# Fitting a minibinder to a DUF3775 domain-containing protein

The surface this binder covered, on a DUF3775 domain-containing protein from Burkholderia, was mostly helical, with leucines, isoleucines and a phenylalanine lying among several acidic side chains. The 92-residue minibinder met it mainly through helix 1, with further contacts from helices 3 and 4.

Target sequence: MTNRARDAAGIIEFLMDRLDFKQLAEEDLDFLLCANEQAVLEARNLSEVVSGIGCLISRDQASEGAKSGALWDDDVPVLLWSIASQIGIIGKLAYIGGEVDYELRRRAEARIPTKESRHG

Starting binder: SQALAVLLIRIIIAHGLARQLVYNPEIRDALSPEDQARARDLFARLGRYKDDFIEGPPPDPEEFEAIYATFREWAGVMARARERVREALRAQ

Here is the predicted structure of the unmutated complex.
């Protein structure tokens, strides 16, 4: 494992352990809802990458050329670790989005008392 | 501090989303030419802010505010992109 801690996934994972979403300003919470959209986009991009890798493997297996080409030898473990890291990013982005959405809803509900307020 | 952690996380998210605006055809092609140019500029600036933050000292207050202003520019591009995608879906 090389310097994966400098990747976006490693940084996000580290910083998430230090966040208290209840203390964040609403401007920051509103922005962090974008984590949901980013998670969807990263998942779509990863699906395309993994499909592309599958196509390369399929073509390599069907051709007479170097079937064990550069993709399968020393590069496969690094490639798989990169994919796993990207899945980790997607999961953390989804977690941030869910936590932020929950906190925004909690604040909205606290501003509109439903059980005790019958004034007009 | 929590403010610096939030700033760095926002830089990372904004940079990743700006990458999608620049290189993802489904999203890029929905942007005006002006917003495509702005997305490329934002992508480069956010990448630089990310690298500087990770490798150097934390941003001082002036730089902190400049980065937040960059988030507002980014938000404008994103809002227009979302509206255009929404329009395309309604046209289906």
């Amino acid at each position: 494992m090389t310097n994966r801690a400098r990747d976006a996934a490693g940084i996000i994972e580290f910083l998430m352990d230090r966040l208290d979403f209840k203390q964040l300003a609403e401007e920051d919470l509103d922005f962090l809802l974008c984590a949901n959209e980013q998670a969807v986009l990263e998942a779509r991009n990863l699906s395309e990458v993994v499909s592309g890798i599958g196509c390369l493997i399929s073509r390599d297996q069907a051709s007479e050329g170097a079937k064990s080409g550069a993709l399968w030898d020393d590069d496969v473990p690094v490639l798989l670790w990169s994919i796993a890291s990207q899945i980790g990013i997607i999961g953390k982005l989804a977690y941030i989005g869910g936590e932020v959405d929950y906190e925004l809803r909690r604040r909205a509900e606290a501003r509109i008392p439903t059980k005790e307020s019958r004034h007009g | 501090s929590q403010a610096l952690a939030v700033l760095l996380i926002r830089i990372i998210i904004a940079h990743g989303l700006a990458r999608q605006l620049v290189y993802n055809p489904e999203i890029r092609d929905a942007l005006s030419p002006e917003d495509q140019a702005r997305a490329r500029d934002l992508f480069a600036r956010l990448g630089r802010y990310k690298d500087d933050f990770i490798e150097g000292p934390p941003p001082d207050p002036e730089e902190f505010e400049a980065i937040y202003a960059t988030f507002r520019e980014w938000a404008g591009v994103m809002a227009r992109a979302r509206e255009r995608v929404r329009e395309a879906l309604r046209a289906q």

Every structure and outcome here comes from computation, and none was measured. Each trial mutated the running best, initially the starting binder, and was judged against it. All mutations were in the binder.

## 1. Q2Y and E26Q

Binder Q2, at the start of helix 1, touched target L19 and L24 and hydrogen-bonded to the backbone of target D20. Binder E26, in helix 2, had no consistent partner. Predicted affinity fell, and the pair was dropped. The variant could not be placed reliably on the target. Losing the glutamine's hydrogen bond was a possible cause, but neither mutation was tested alone.

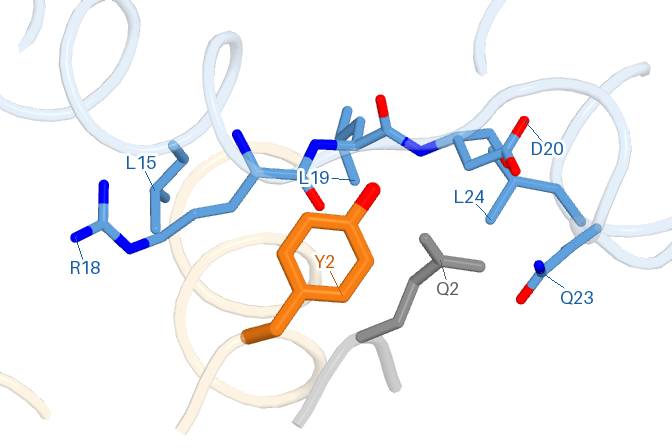
Q2Y laid onto the earlier design's pose near target L19, D20 and L24, with the old side chain gray, the new one orange and target residues blue. Here and below, any dashes link polar atoms that lie close in one sampled model; the text goes by what most predictions agree on, which may be fewer bonds.

## 2. E26R

Binder E26, with no steady hold on the target, had its charge reversed. The modelled interface improved, making this the running best. R26 formed a salt bridge with target E48, while binder L17 gained contact with target E37 and lost its backbone hydrogen bond to target Q38. A long, positive side chain suited the acidic neighbor, although the bridge need not have been the source of the gain.

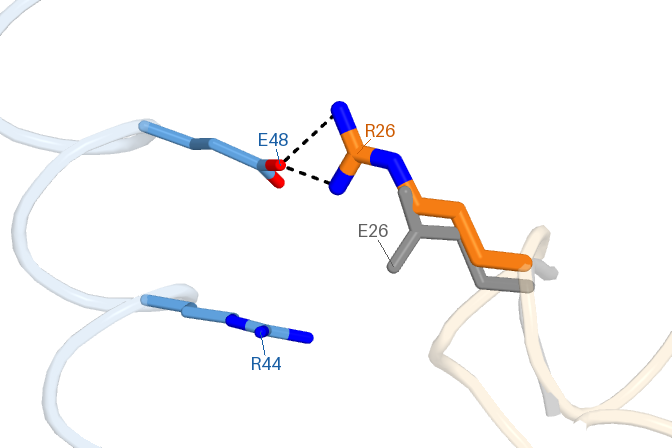
E26R beside target R44 and E48.

## 3. R10M and W74L

Binder R10, in helix 1, formed a salt bridge with target D28 and leaned against target F31. From helix 4, binder W74 covered target F31 and C34. Predicted affinity fell sharply, and neither mutation was kept. No dependable binding arrangement emerged. Removing a charge and a large ring from the same patch probably weakened it, though this trial could not divide the blame.

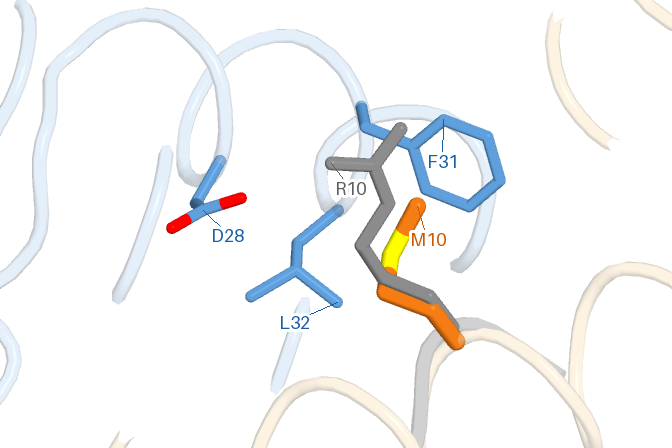
R10M superimposed on the earlier design's pose, with target D28, F31 and L32.

## 4. V6A and L8M

In helix 1, binder V6 rested against target L24 and D28, and binder L8 against target I11 and L15. The pair was predicted to destabilize the complex and was set aside. A6 retained only target L24, and M8 only target L15. Nearby contacts shifted in both directions, but the smaller alanine and more flexible methionine appeared to cover this surface less well.

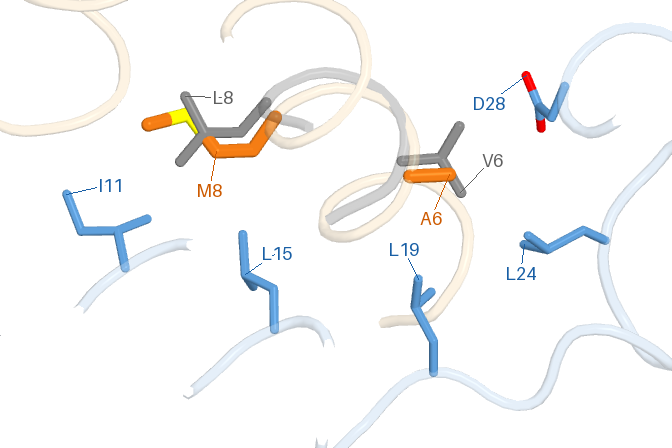
V6A and L8M among target I11, L15, L24 and D28.

## 5. I9L and A88G

Binder I9, in helix 1, sat among target L15, L19 and L32, whereas binder A88, in helix 4, made no regular contact. Predicted affinity rose substantially, and both mutations were carried forward. L9 kept target L15 and L32, gave up L19, and reached target I12 and I96. Binder A5 moved from target L15 to L19.

Leucine branches farther from the backbone than isoleucine, which may have fitted this hydrophobic cluster better. G88 remained out of contact, so I9L was the likelier contributor, though it was never isolated.

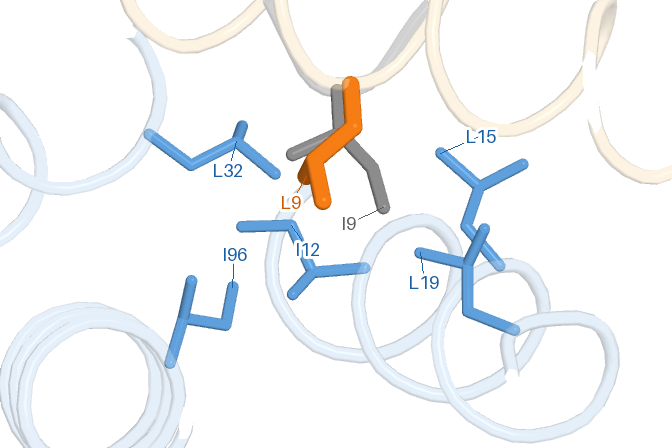
I9L surrounded by target I12, L15, L19, L32 and I96.

## 6. Q20W

Binder Q20, late in helix 1, touched target L41 and hydrogen-bonded to target N45. With tryptophan there, the modelled interface deteriorated, so glutamine stayed. W20 contacted target L41, E42 and N45, and its hydrogen bond went to E42. The bulky ring may have suited this partly polar edge poorly, despite touching more of it.

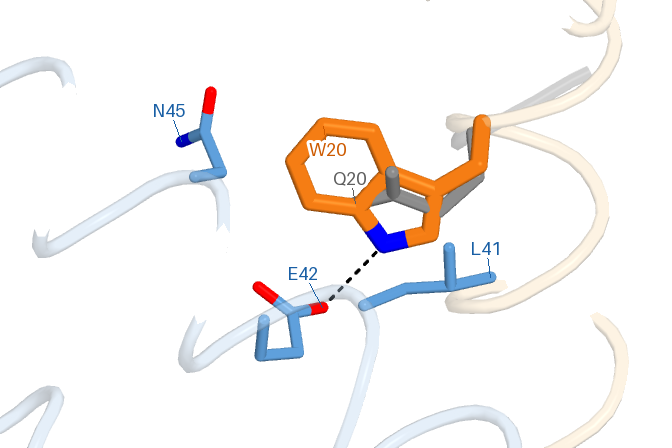
Q20W next to target L41, E42 and N45.

## 7. R10M and Q20H

These mutations replaced binder R10, the partner of target D28 and F31, and binder Q20, the partner of target L41 and N45. They were predicted to destabilize the complex severely and were discarded. The variant's position was too uncertain to read contacts from. Suspicion fell on R10M, which this trial shared with trial 3.

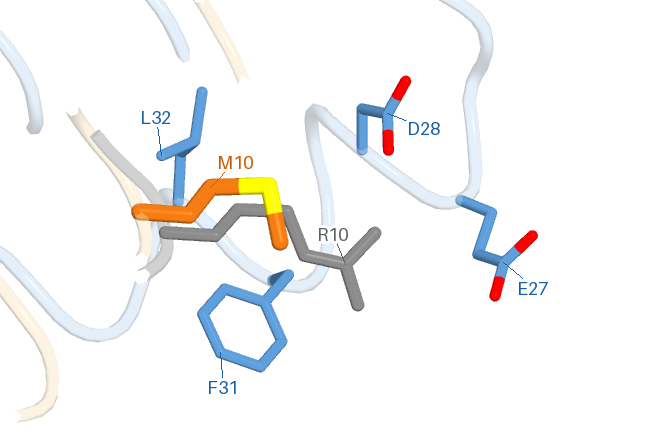
R10M from this variant, overlaid on the earlier design's pose near target E27, D28 and F31.

## 8. R10M

Here binder R10, with its salt bridge to target D28 and contact with target F31, was changed alone. Predicted affinity fell steeply, leaving the running best in place. Again there was no trustworthy pose. R10M was therefore enough to cause a large loss, probably because methionine offered a long, nonpolar chain with no charge to pair with the aspartate.

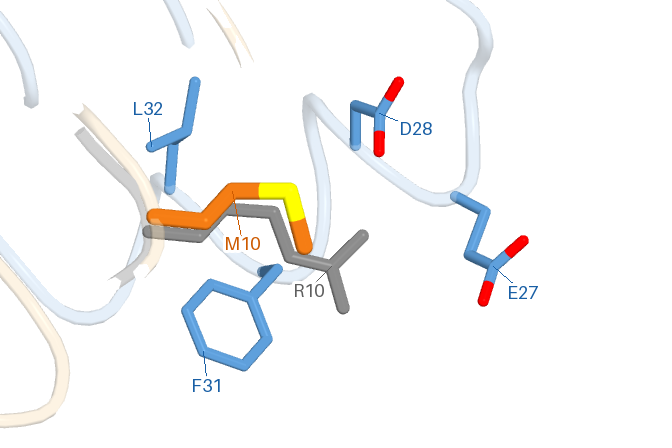
R10M placed on the earlier design's pose beside target D28, F31 and L32.

## 9. L17S

Binder L17, in helix 1, lay across target C34, E37 and Q38. The modelled interface deteriorated badly with serine, and leucine was retained. S17 only grazed target Q38, and binder I13 lost its contacts with target C34 and A35. Even glutamate and glutamine have nonpolar stems for a leucine to rest on, and serine was presumably too short and polar to use them.

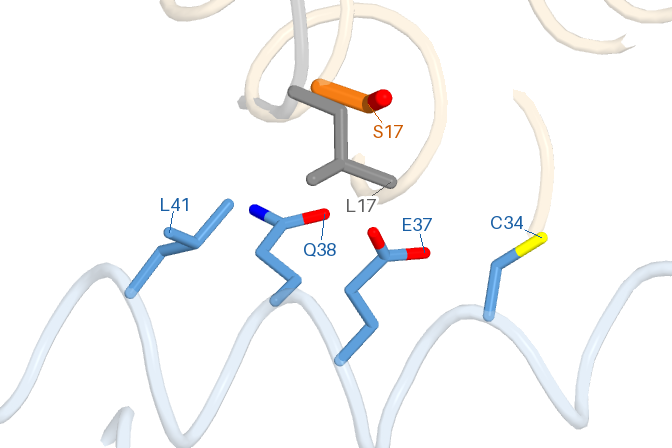
L17S facing target C34, E37, Q38 and L41.

## 10. Q2L

In the running best, binder Q2 touched L19 in a target loop and hydrogen-bonded to the backbone of target D20. Leucine brought a large fall in predicted affinity and was rejected. The complex could not be modelled with confidence. Leucine's side chain cannot form hydrogen bonds, so this end of the helix may have lost a polar anchor.

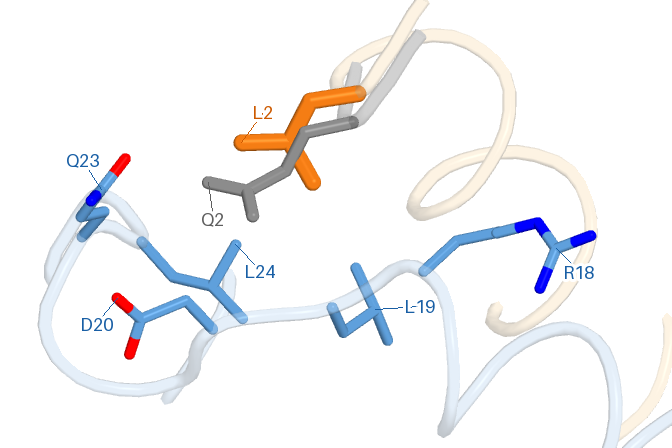
Q2L mapped onto the earlier design's pose near target L19, D20 and Q23.

## 11. I13M

Binder I13, midway along helix 1, contacted target C34 and A35. Methionine was predicted to destabilize the complex, so it was not adopted. M13 touched target F31, L32 and A35 and made a backbone hydrogen bond to target Q38. However, it left target C34, and binder L17 lost target C34 and E37. The longer side chain may have gained its contacts at its neighbor's expense.

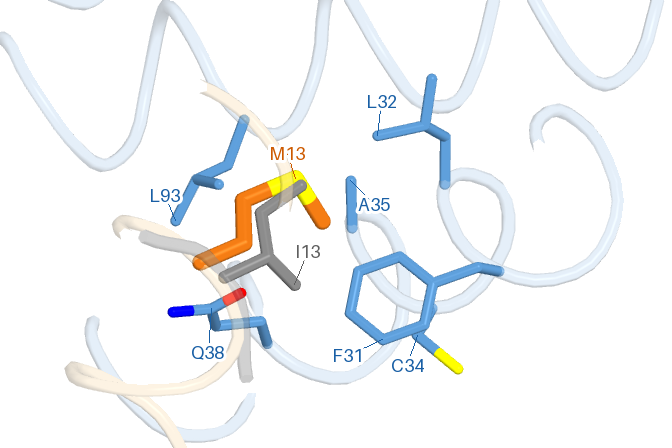
I13M with target F31, L32, C34, A35 and Q38.

## 12. Q2T and R10K

Binder Q2 held the target loop at L19 and D20, while binder R10 engaged target D28 and F31. Predicted affinity was essentially unchanged, and the running best stood. K10 preserved both the salt bridge and the contact with the ring, supporting the idea that positive charge mattered there.

T2 only brushed target L19 and L24. The glutamine's hydrogen bond thus seemed dispensable in this pairing, perhaps because a small polar residue was easier to accommodate than leucine or tyrosine.

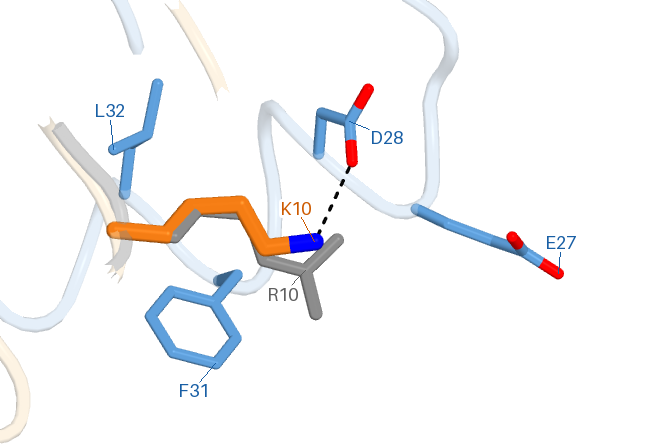
R10K alongside target E27, D28, F31 and L32.

## 13. L8W and I12L

On helix 1, binder L8 touched target L15, and binder I12 touched the target's I11 and I12. The modelled interface deteriorated, and both mutations were dropped. W8 found no new partner for its extra bulk, while L12 made only glancing contact with target I11, I12 and L15. Looser packing at position 12 was a plausible cause, but the tryptophan could also have contributed.

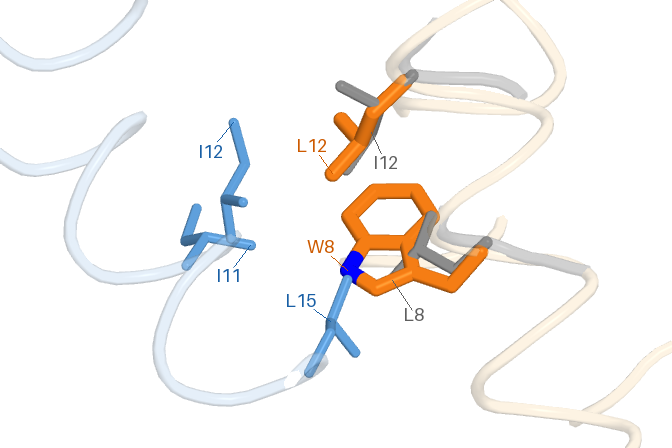
I12L and L8W opposite target I11, I12 and L15.

## 14. F64Q and L89E

Binder F64 and L89 both lay in helix 4, without lasting target contacts. Predicted affinity rose, and this variant became the running best. Neither Q64 nor E89 engaged the target, although binder R10 gained a contact with target L32. The polar replacements may have subtly adjusted the helical bundle, but the contacts offered no clear explanation.

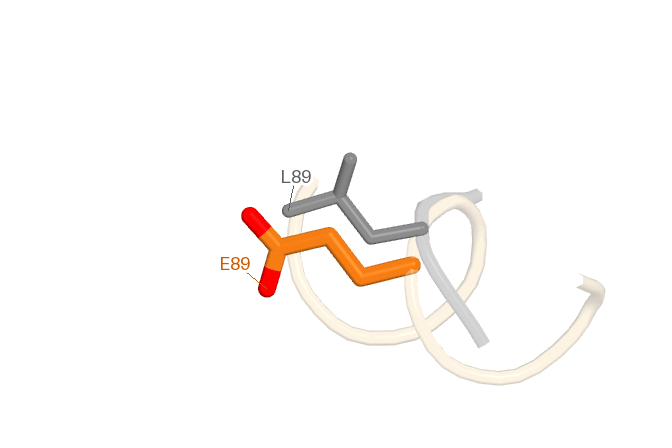
L89E, with no target residue close enough to be drawn.

## 15. F71Y

Binder F71, in helix 4, rested against target F31. Adding a hydroxyl to its ring was predicted to destabilize the complex greatly, so phenylalanine stayed. Y71 still touched target F31, but binder A14 lost that ring as binder I13 gained it, and binder R10 lost target L32. The hydroxyl may have disturbed the close fit around the ring, though these shifts hardly explained so large a loss.

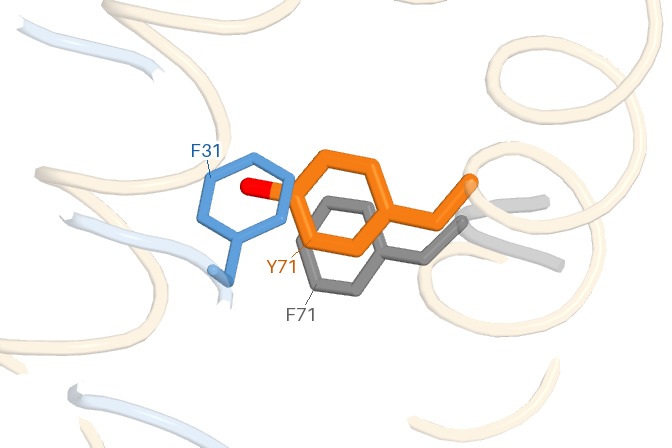
F71Y against target F31.

## 16. R10M

In the updated running best, binder R10 bridged to target D28 and touched target F31 and L32. Predicted affinity fell heavily with methionine, and arginine was kept. This time the contacts could be read: M10 touched all the same target residues, but without the salt bridge. Together with the tolerated lysine in trial 12, that pointed to charge as the missing ingredient.

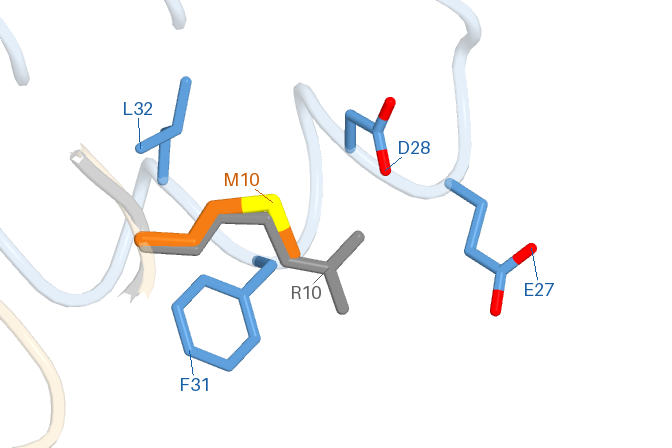
R10M near target D28, F31 and L32.

## 17. R26E

Binder R26, salt-bridged to target E48, was returned to its starting glutamate. The modelled interface held about steady, and the running best kept arginine. E26 now sat close to the like charge of target E48 with little apparent cost. This tempered the lesson of trial 2: the bridge may have mattered less after the intervening mutations, or may never have been the main benefit.

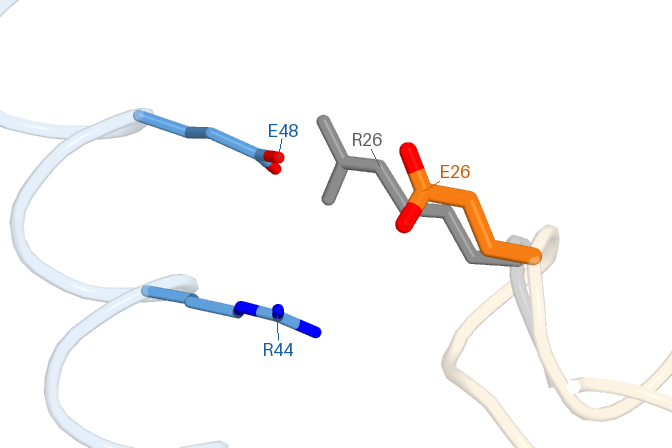
R26E in the vicinity of target R44 and E48.

## 18. R19D and F71D

Binder R19, in helix 1, formed a salt bridge with target E42, and binder F71 met target F31. Predicted affinity fell, and the aspartates were not kept. D19 had no steady partner, D71 still touched target F31, and binder L17 lost target E37. Either the broken bridge or a charge beside the hydrophobic ring could have been responsible. The loss was milder than with F71Y alone, suggesting that tyrosine's problem went beyond polarity.

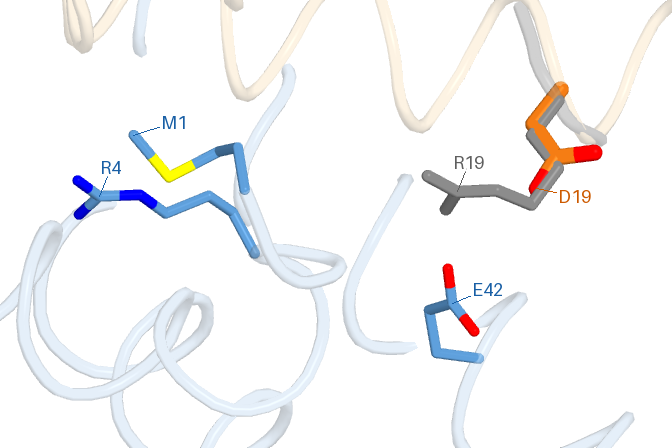
R19D with target M1, R4 and E42.

## 19. W74F

Binder W74 spanned target F31 and C34 from helix 4. Phenylalanine left predicted affinity about where it was, and tryptophan remained in the running best. F74 kept target F31 but no longer reached C34. A smaller aromatic ring apparently sufficed, implying that the extra reach added little.

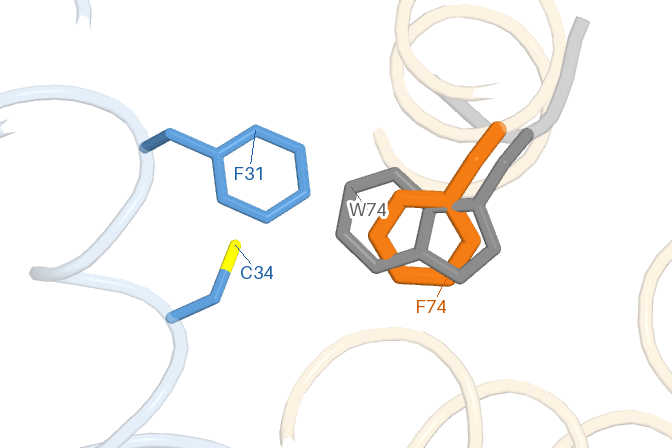
W74F beside target F31 and C34.

## The overall best design

The variant from trial 14 ranked highest, carrying I9L, E26R, F64Q, A88G and L89E. Its predicted affinity was far above that of the starting binder, and its interface was modelled with confidence.

Final sequence: SQALAVLLLRIIIAHGLARQLVYNPRIRDALSPEDQARARDLFARLGRYKDDFIEGPPPDPEEQEAIYATFREWAGVMARARERVREGERAQ

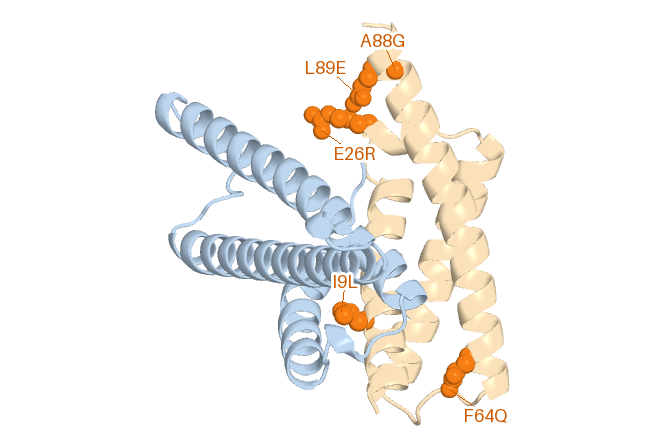
The whole final complex, with the target pale blue, the binder pale orange and the side chains that differ from the start as orange spheres.

## What this target wants from a binder

The predictions most clearly favored a positive side chain at binder position 10, facing target D28. Arginine served, lysine was tolerated alongside Q2T, and methionine was consistently costly. Arginines at binder positions 19, 26 and 82 paired with target E42, E48 and E37, but the evidence for them was weaker: 19 was never changed alone, 26 gave mixed results, and 82 went untested.

Along helix 1, the models preferred closely fitted aliphatic residues: leucine at 17, isoleucine at 13 and, judging from paired mutations, valine at 6, leucine at 8 and 9, and isoleucine at 12. Toward the ends of that helix they favored modest polar residues, with glutamine at 2 and 20 and threonine a possible alternative at 2. Around target F31, they favored phenylalanine at binder position 71 and either tryptophan or phenylalanine at 74.

The changes most worth avoiding, by these predictions, were removing the charge at binder position 10, shrinking 17 to serine, putting leucine at 2 and adding a hydroxyl at 71. Methionine at 13 and tryptophan at 20 were also disfavored, even though each touched more of the target than the residue it replaced.